Client: The target is an orphan protein from Vibrio: MNLDKKALLSIVLFSSISSANELYDSYKNSVEQCVASENQRPKVTAHDVKQLKPEDINNYLIIIRNQRIQQCSNSSEMKALINEIASSKSVDIDTLSDRYLSIYLERQLNSFSEAQKEKLRNIDLALADKSLETDLVALWEKLKEQQ

The starting design is a 65-residue minibinder: SEERKKLLAEAQAKLDEYQAQLEYLAREMYKNAIRDGEKYKEAKKQFKKVLREIQEDLEEVFAKL

Folding the sequences together gives this model.
């Protein structure tokens, strides 16, 4: 099948919603709105994470932050992801990690042990009422000073 | 044509179903990655399977157009 037919089908299938570029732009805007919403919640503090090691910031808090944003932007992400996959004959889904949070997160979690997943769960539950939209480098530095 | 309109409507209905499936599986992957590695592996497997099925089903529709 030639490229013109695939492009036409993709445009027609999503014409009641948006063009292909508009779907991806809508997803990125949703991510920005989700980040802004999280930025309005009370921020995690060094006291909240005093039992964590500095490396836990990079290993767990960043992942939890990204999971929360993905869950918030999930619907718009799936619309954009489906459109991108439907428009490509042979896309390697794993190469989409730079474009889609769900693919990025799947790759990051792929190597976690059961113990690491349990620790991720416990940290996420313990910090459920706190926003992770804060300067995590500054948080990391404070944890190092307390050791 | 009526044939083309019917095929496009069928494709749209399949895409709506796939979106609901992907949304559910993404929520399950991250819910179960927290709690149960076997459930994470299964949700991940199904998520990737649905992505491949989208490509295959739309190729069939493309072939009819």
């Amino acid at each position: 099948m030639n490229l013109d037919k695939k492009a036409l089908l993709s445009i027609v299938l999503f014409s009641s919603i948006s063009s292909a570029n508009e779907l991806y732009d809508s997803y990125k805007n949703s991510v920005e709105q989700c980040v802004a919403s999280e930025n309005q919640r009370p921020k995690v503090t060094a006291h909240d994470v005093k039992q964590l090691k500095p490396e836990d910031i990079n290993n767990y808090l960043i992942i939890i932050r990204n999971q929360r944003i993905q869950q918030c932007s999930n619907s718009s992400e799936m619309k954009a992801l489906i459109n991108e996959i439907a428009s490509s004959k042979s896309v390697d889904i794993d190469t989409l990690s730079d474009r889609y949070l769900s693919i990025y997160l799947e790759r990051q979690l792929n190597s976690f042990s059961e113990a690491q997943k349990e620790k991720l769960r416990n940290i996420d539950l313990a910090l459920a009422d706190k926003s992770l939209e804060t300067d995590l480098v500054a948080l990391w530095e404070k944890l190092k000073e307390q050791q | 044509s009526e044939e083309r309109k019917k095929l496009l409507a069928e494709a749209q209905a399949k895409l709506d179903e796939y979106q609901a499936q992907l949304e559910y599986l993404a929520r399950e992957m991250y819910k179960n990655a927290i709690r149960d590695g076997e459930k994470y592996k299964e949700a991940k497997k199904q998520f990737k399977k649905v992505l491949r099925e989208i490509q295959e089903d739309l190729e069939e529709v493309f072939a009819k157009l």

Where do they meet?

Consultant: The binder's two helices cover a largely helical site. Binder Leu22, Phe47, Leu51 and Ile54 rest on a hydrophobic patch formed by target Met78, Leu81, Ile82, Ile85 and Ile93, while target Asn74, Ser75 and Glu106 offer polar partners. Every structure and shift in binding here is a prediction, not a measurement.

Client: With that design as the baseline, what about Gln12 to Leu, Glu23 to Met and Ile34 to Leu?

Consultant: All are in helix 1. Gln12 grazes target Leu13, Glu23 hydrogen-bonds to target Asn74 and Ser75, and Ile34 touches target Arg121. Computed binding goes down sharply, with no reliable pose. Losing Glu23's polar side chain may contribute, but the changes are confounded.

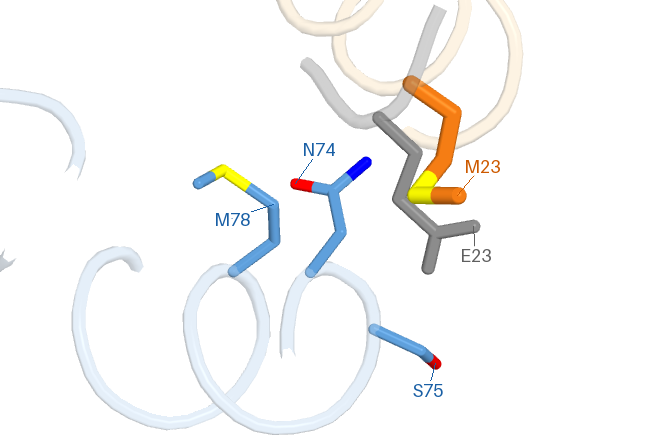
Glu23 to Met, overlaid on the earlier pose, with the old side chain gray, the new orange, and target Asn74, Ser75 and Met78 blue. Dashes in these pictures mark polar contacts in a single prediction; the text goes by what most predictions agree on, which may be fewer bonds.

Client: And Phe62 to Arg?

Consultant: Near the end of helix 2, Phe62 leans on target Leu9. Computed binding goes up, making this the baseline. Arg62 hydrogen-bonds to the backbone of target Ala86, probably anchoring that end.

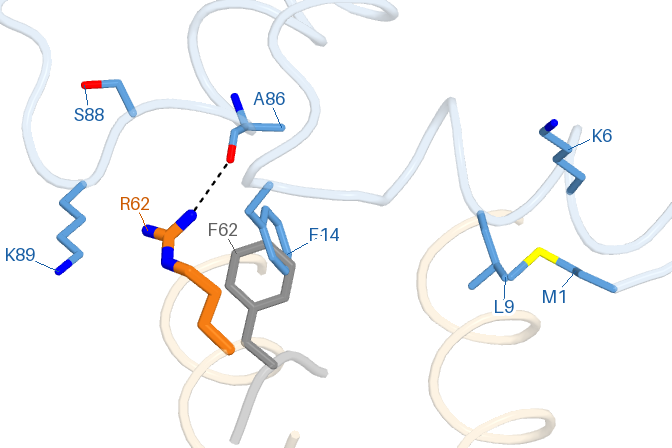
Phe62 to Arg, with target Leu9 and Ala86.

Client: What does Ala26 to Asn do?

Consultant: In helix 1, Ala26 bonds through its backbone to target Gln71. The change sends computed binding down. Asn26 hydrogen-bonds to target Gln70 and Asn74, but binder Tyr30 loses target Gln70 and Ser102, suggesting the neighbours compete.

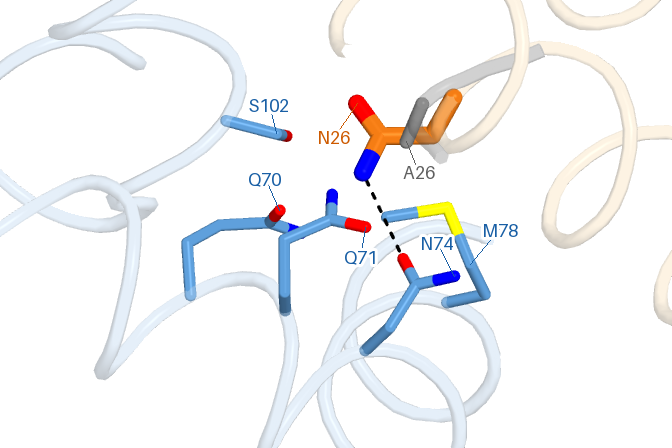
Ala26 to Asn, with target Gln70 and Asn74.

Client: How about Gln55 to Met?

Consultant: From helix 2, Gln55 touches target Ile85 and Ile93 and hydrogen-bonds to target Val91's backbone. Computed binding goes far down, leaving the pose uncertain. Methionine cannot donate that bond, which may be why.

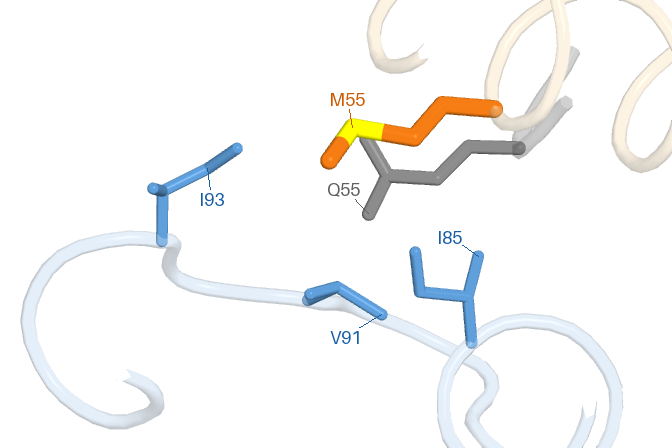
Gln55 to Met, with target Ile85, Val91 and Ile93.

Client: Ala26 to Tyr?

Consultant: This again replaces the alanine bonded to target Gln71. Computed binding drops steeply, and no dependable pose emerges. The ring is probably too bulky here.

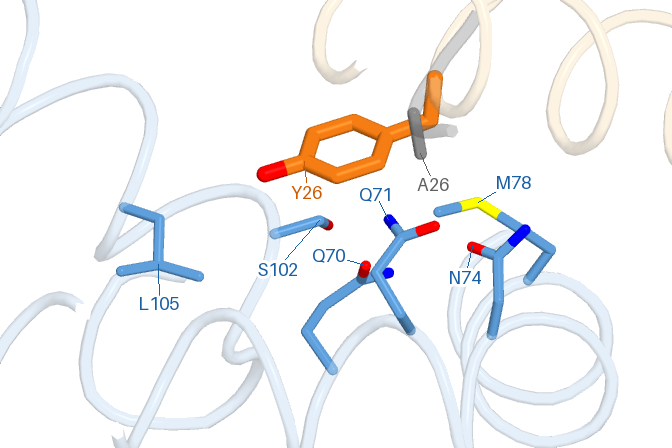
Ala26 to Tyr, with target Gln71, Asn74 and Met78.

Client: What about Arg27 to Lys?

Consultant: Arg27, in helix 1, only brushes target Gln71 and Asn74. Computed binding goes down a long way. Lysine brushes the same residues, while binder Ala26 and Tyr30 lose hydrogen bonds to target Gln71 and Ser102. The contacts hardly explain so large a fall.

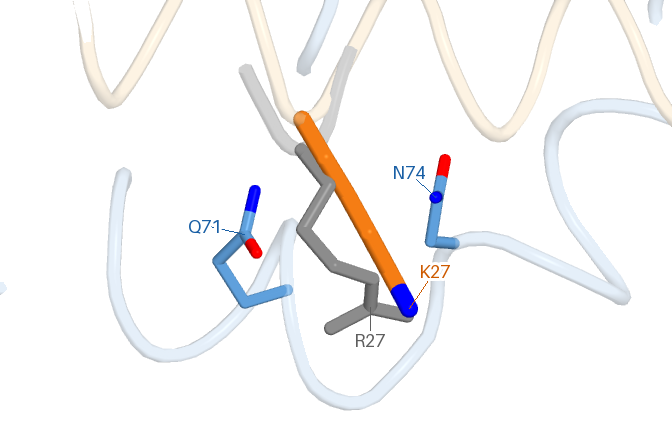
Arg27 to Lys, with target Gln71 and Asn74.

Client: And Gln12 to Arg with Ala26 to Ser?

Consultant: Gln12 has no lasting contact, and Ala26 has its bond to target Gln71. Together they take computed binding down. Arg12 bonds to target Leu13's backbone and Ser26 touches target Met78, but binder Lys48 loses a salt bridge to target Asp94. Such losses may outweigh the gains.

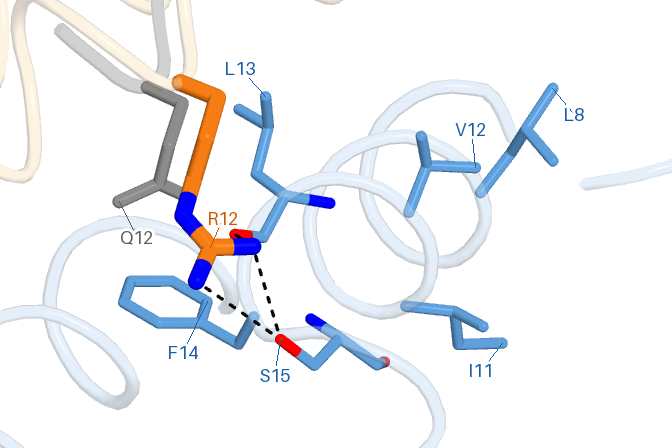
Gln12 to Arg, with target Leu13 and Phe14.

Client: Gln12 to Ala with Tyr40 to Glu?

Consultant: Gln12 is unengaged, while Tyr40 in helix 2 lies against target Leu109 and Lys117. Computed binding falls heavily, without a trustworthy pose. Losing the ring's packing is a plausible cause, though not isolated.

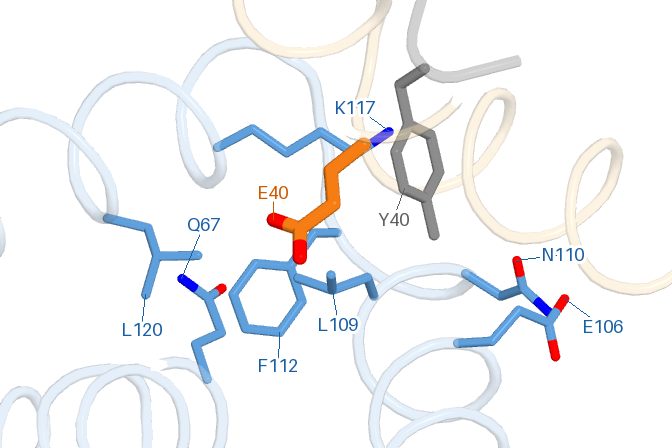
Tyr40 to Glu, overlaid on the earlier pose, with target Leu109 and Lys117.

Client: How about Gln12 to Ile with Leu51 to Gln?

Consultant: Gln12 still lacks a partner; Leu51 in helix 2 meets target Leu81 and Ile93. Computed binding goes down sharply and the pose is unresolved. A polar amide probably suits that hydrophobic patch poorly, though Ile12 may contribute.

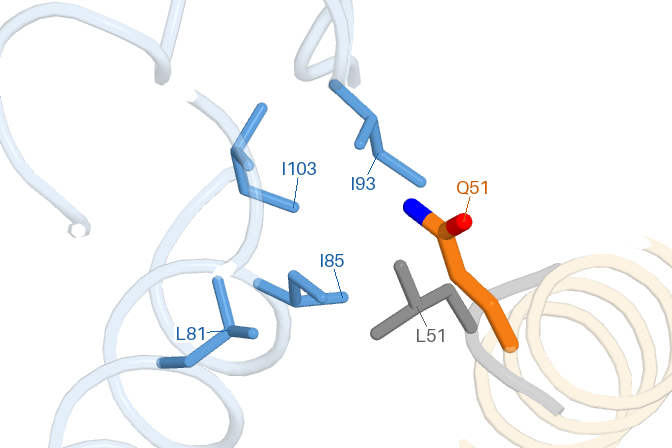
Leu51 to Gln, overlaid on the earlier pose, with target Leu81 and Ile93.

Client: What of Arg27 to Gln, Gln55 to Ile and Arg62 to Phe?

Consultant: Arg27 skims target Gln71 and Asn74, while Gln55 and Arg62 bond to the target backbone at Val91 and Ala86. There is a large drop in computed binding, and no settled pose. Neither isoleucine nor phenylalanine can supply those bonds, which may matter.

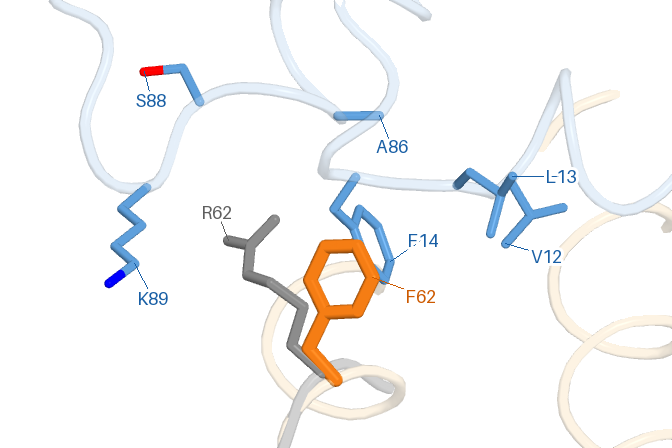
Arg62 to Phe, overlaid on the earlier pose, with target Ala86.

Client: And Tyr30 to Leu with Ala33 to Leu?

Consultant: In helix 1, Tyr30 contacts target Gln70, Ser102, Leu105 and Leu109 and bonds to the target backbone at Ser102 and Glu106. Ala33 has no steady partner. Computed binding goes up, and this candidate becomes the baseline. Leu30 keeps much of the packing and Leu33 reaches target Glu106 and Leu109, so the pair may cover that helix better.

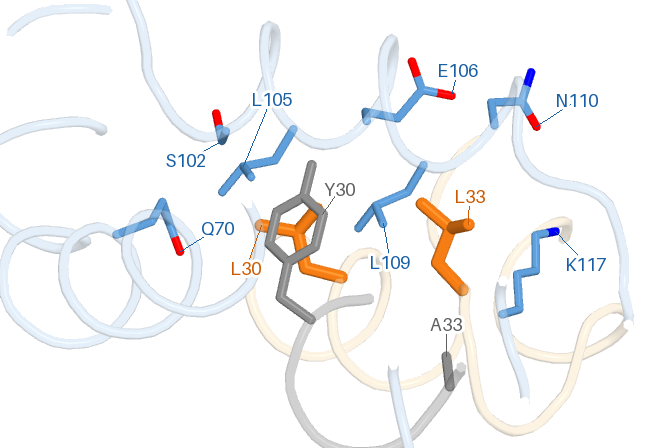
Tyr30 to Leu and Ala33 to Leu, with target Leu105, Glu106 and Leu109.

Client: What about Ala26 to Asn on this baseline?

Consultant: Ala26 now rests against target Met78. Computed binding goes up, so the change stays. Asn26 keeps that contact and hydrogen-bonds to target Asn74. The leucines at binder positions 30 and 33 apparently accommodate an amide that the earlier neighbours do not.

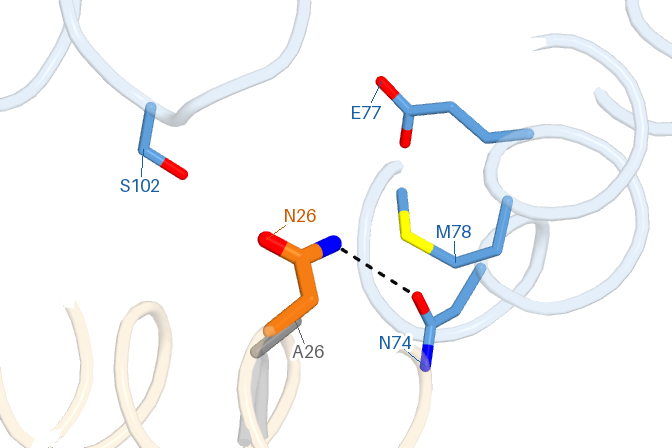
Ala26 to Asn, with target Asn74 and Met78.

Client: Glu23 to Lys with Glu59 to Asp?

Consultant: Glu23 bonds to target Asn74 and Ser75; Glu59 in helix 2 grazes target Lys89. Computed binding goes far down, with no convincing pose. Reversing the charge beside target Ser75 seems the likelier cause.

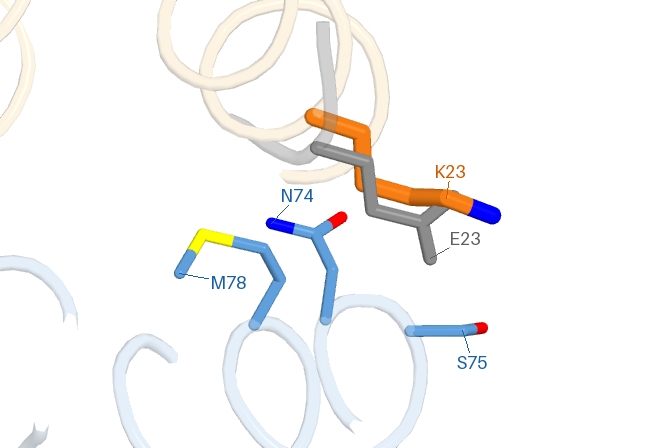
Glu23 to Lys, with target Asn74, Ser75 and Met78.

Client: How about Leu33 to Asn, Ile34 to Asp and Arg52 to Val?

Consultant: Leu33 meets target Leu105, Glu106 and Leu109, and Ile34 meets target Leu109, Leu120 and Arg121. Arg52, in helix 2, touches target Ile93 and salt-bridges target Asp94. Computed binding plunges and the pose becomes unreliable, perhaps because polar groups replace the packing around target Leu109.

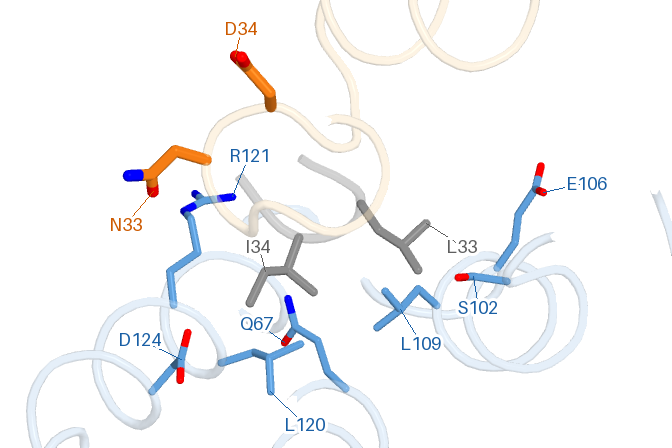
Leu33 to Asn and Ile34 to Asp, overlaid on the earlier pose, with target Leu109 and Arg121.

Client: And Lys5 to Glu, Ile34 to Ser and Arg52 to Val?

Consultant: Lys5, early in helix 1, has no stable contact; the others sit as just described. Computed binding goes up, and all three join the baseline. The pose shifts: Ser34 touches target Lys117 and keeps a backbone bond to target Arg121, Val52 grazes target Val91, and Glu5 stays free. New hydrogen bonds from binder Leu33 and Tyr40 to target Lys117 and Asn110 may help, but no single change earns the credit.

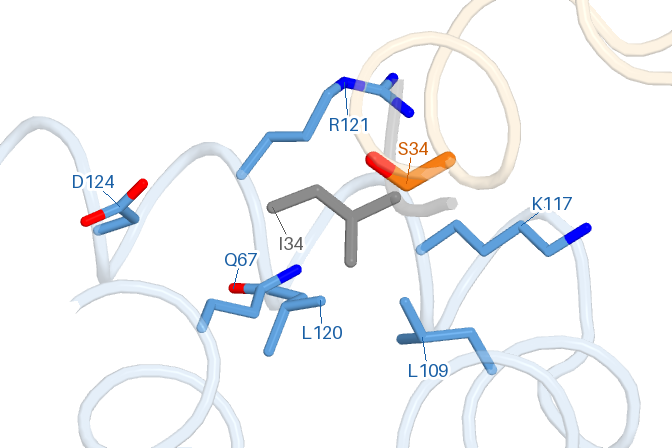
Ile34 to Ser, with target Lys117 and Arg121.

Client: What about Glu5 to Asn, Lys44 to Arg and Leu58 to Tyr?

Consultant: Glu5 is free. In helix 2, Lys44 salt-bridges target Glu106 and Leu58 touches target Ala86. Computed binding goes down steeply. Asn5 stays free, Arg44 keeps the bridge and adds target Asn110, and Tyr58 adds target Leu9. However, the pose moves and binder Asn26 and Leu30 lose existing packing, which may cost more.

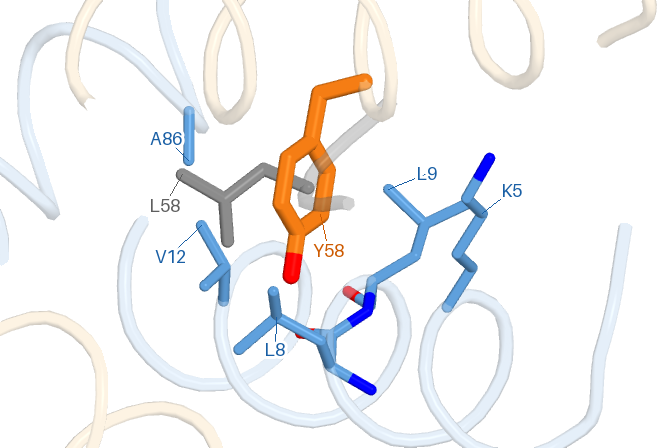
Leu58 to Tyr, with the old binder overlaid on the new pose beside target Leu9 and Ala86.

Client: Glu23 to Leu?

Consultant: Glu23 touches target Met78 and bonds to target Asn74 through its backbone and target Ser75 through its side chain. Computed binding falls a long way. Leu23 contacts the same residues without those hydrogen bonds, suggesting that packing alone is insufficient.

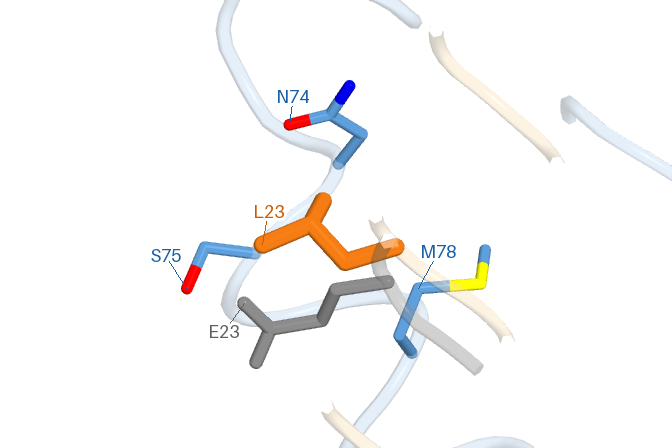
Glu23 to Leu, with target Asn74, Ser75 and Met78.

Client: And Glu23 to Met?

Consultant: This replaces the same glutamate, bonded to target Asn74 and Ser75. Again computed binding goes sharply down. Met23 lies against target Ser75 and Met78, and the missing hydrogen bonds are the likely reason.

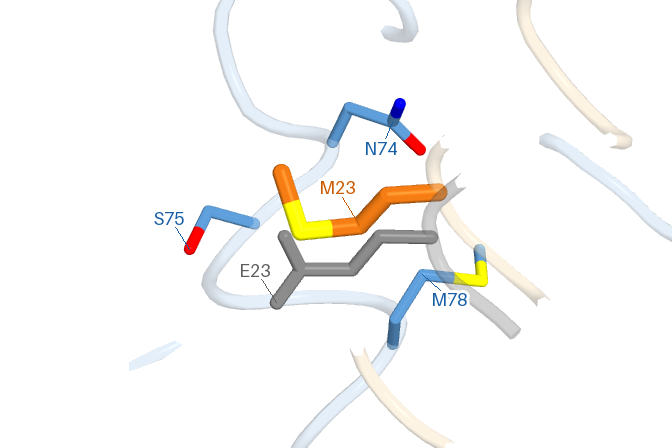
Glu23 to Met, with target Asn74, Ser75 and Met78.

Client: Which candidate comes out best?

Consultant: The one carrying Glu5, Asn26, Leu30, Leu33, Ser34, Val52 and Arg62, whose computed binding is far above the start: SEEREKLLAEAQAKLDEYQAQLEYLNREMLKNLSRDGEKYKEAKKQFKKVLVEIQEDLEEVRAKL

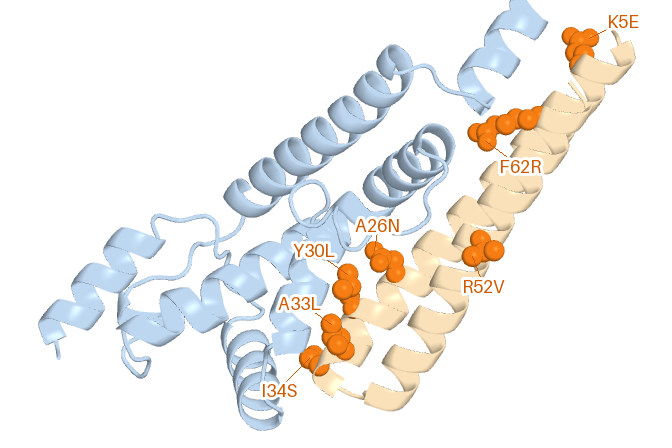
The final complex, with the target pale blue, the binder pale orange and the changed side chains as orange spheres.

Client: So what does this target want from a binder?

Consultant: The predictions favor a hydrophobic centre, with binder Leu22, Phe47, Leu51 and Ile54 covering the patch around target Met78, Ile82 and Ile85. They also favor paired leucines at binder positions 30 and 33, along the target helix bearing Glu106.

Around that centre, they favor polar partners. Binder Gln19, Glu23 and Asn26 hydrogen-bond to target Asn74 or Ser75, with the clearest support for Glu23; Asn26 helps only once the leucine pair is present. Binder Gln55 and Arg62 bond to the target backbone at Ile85 and Ala86, while binder Tyr40 and Lys44 engage target Glu106.

On the binder, they argue against hydrophobic replacements for Glu23 or Gln55, a bulky ring at 26, and lysine for Arg27. Less certainly, since those changes come in groups, they disfavor Asn33, Asp34, Glu40, Gln51 and Tyr58. Added contacts seem to help only when the neighbouring residues can accommodate them.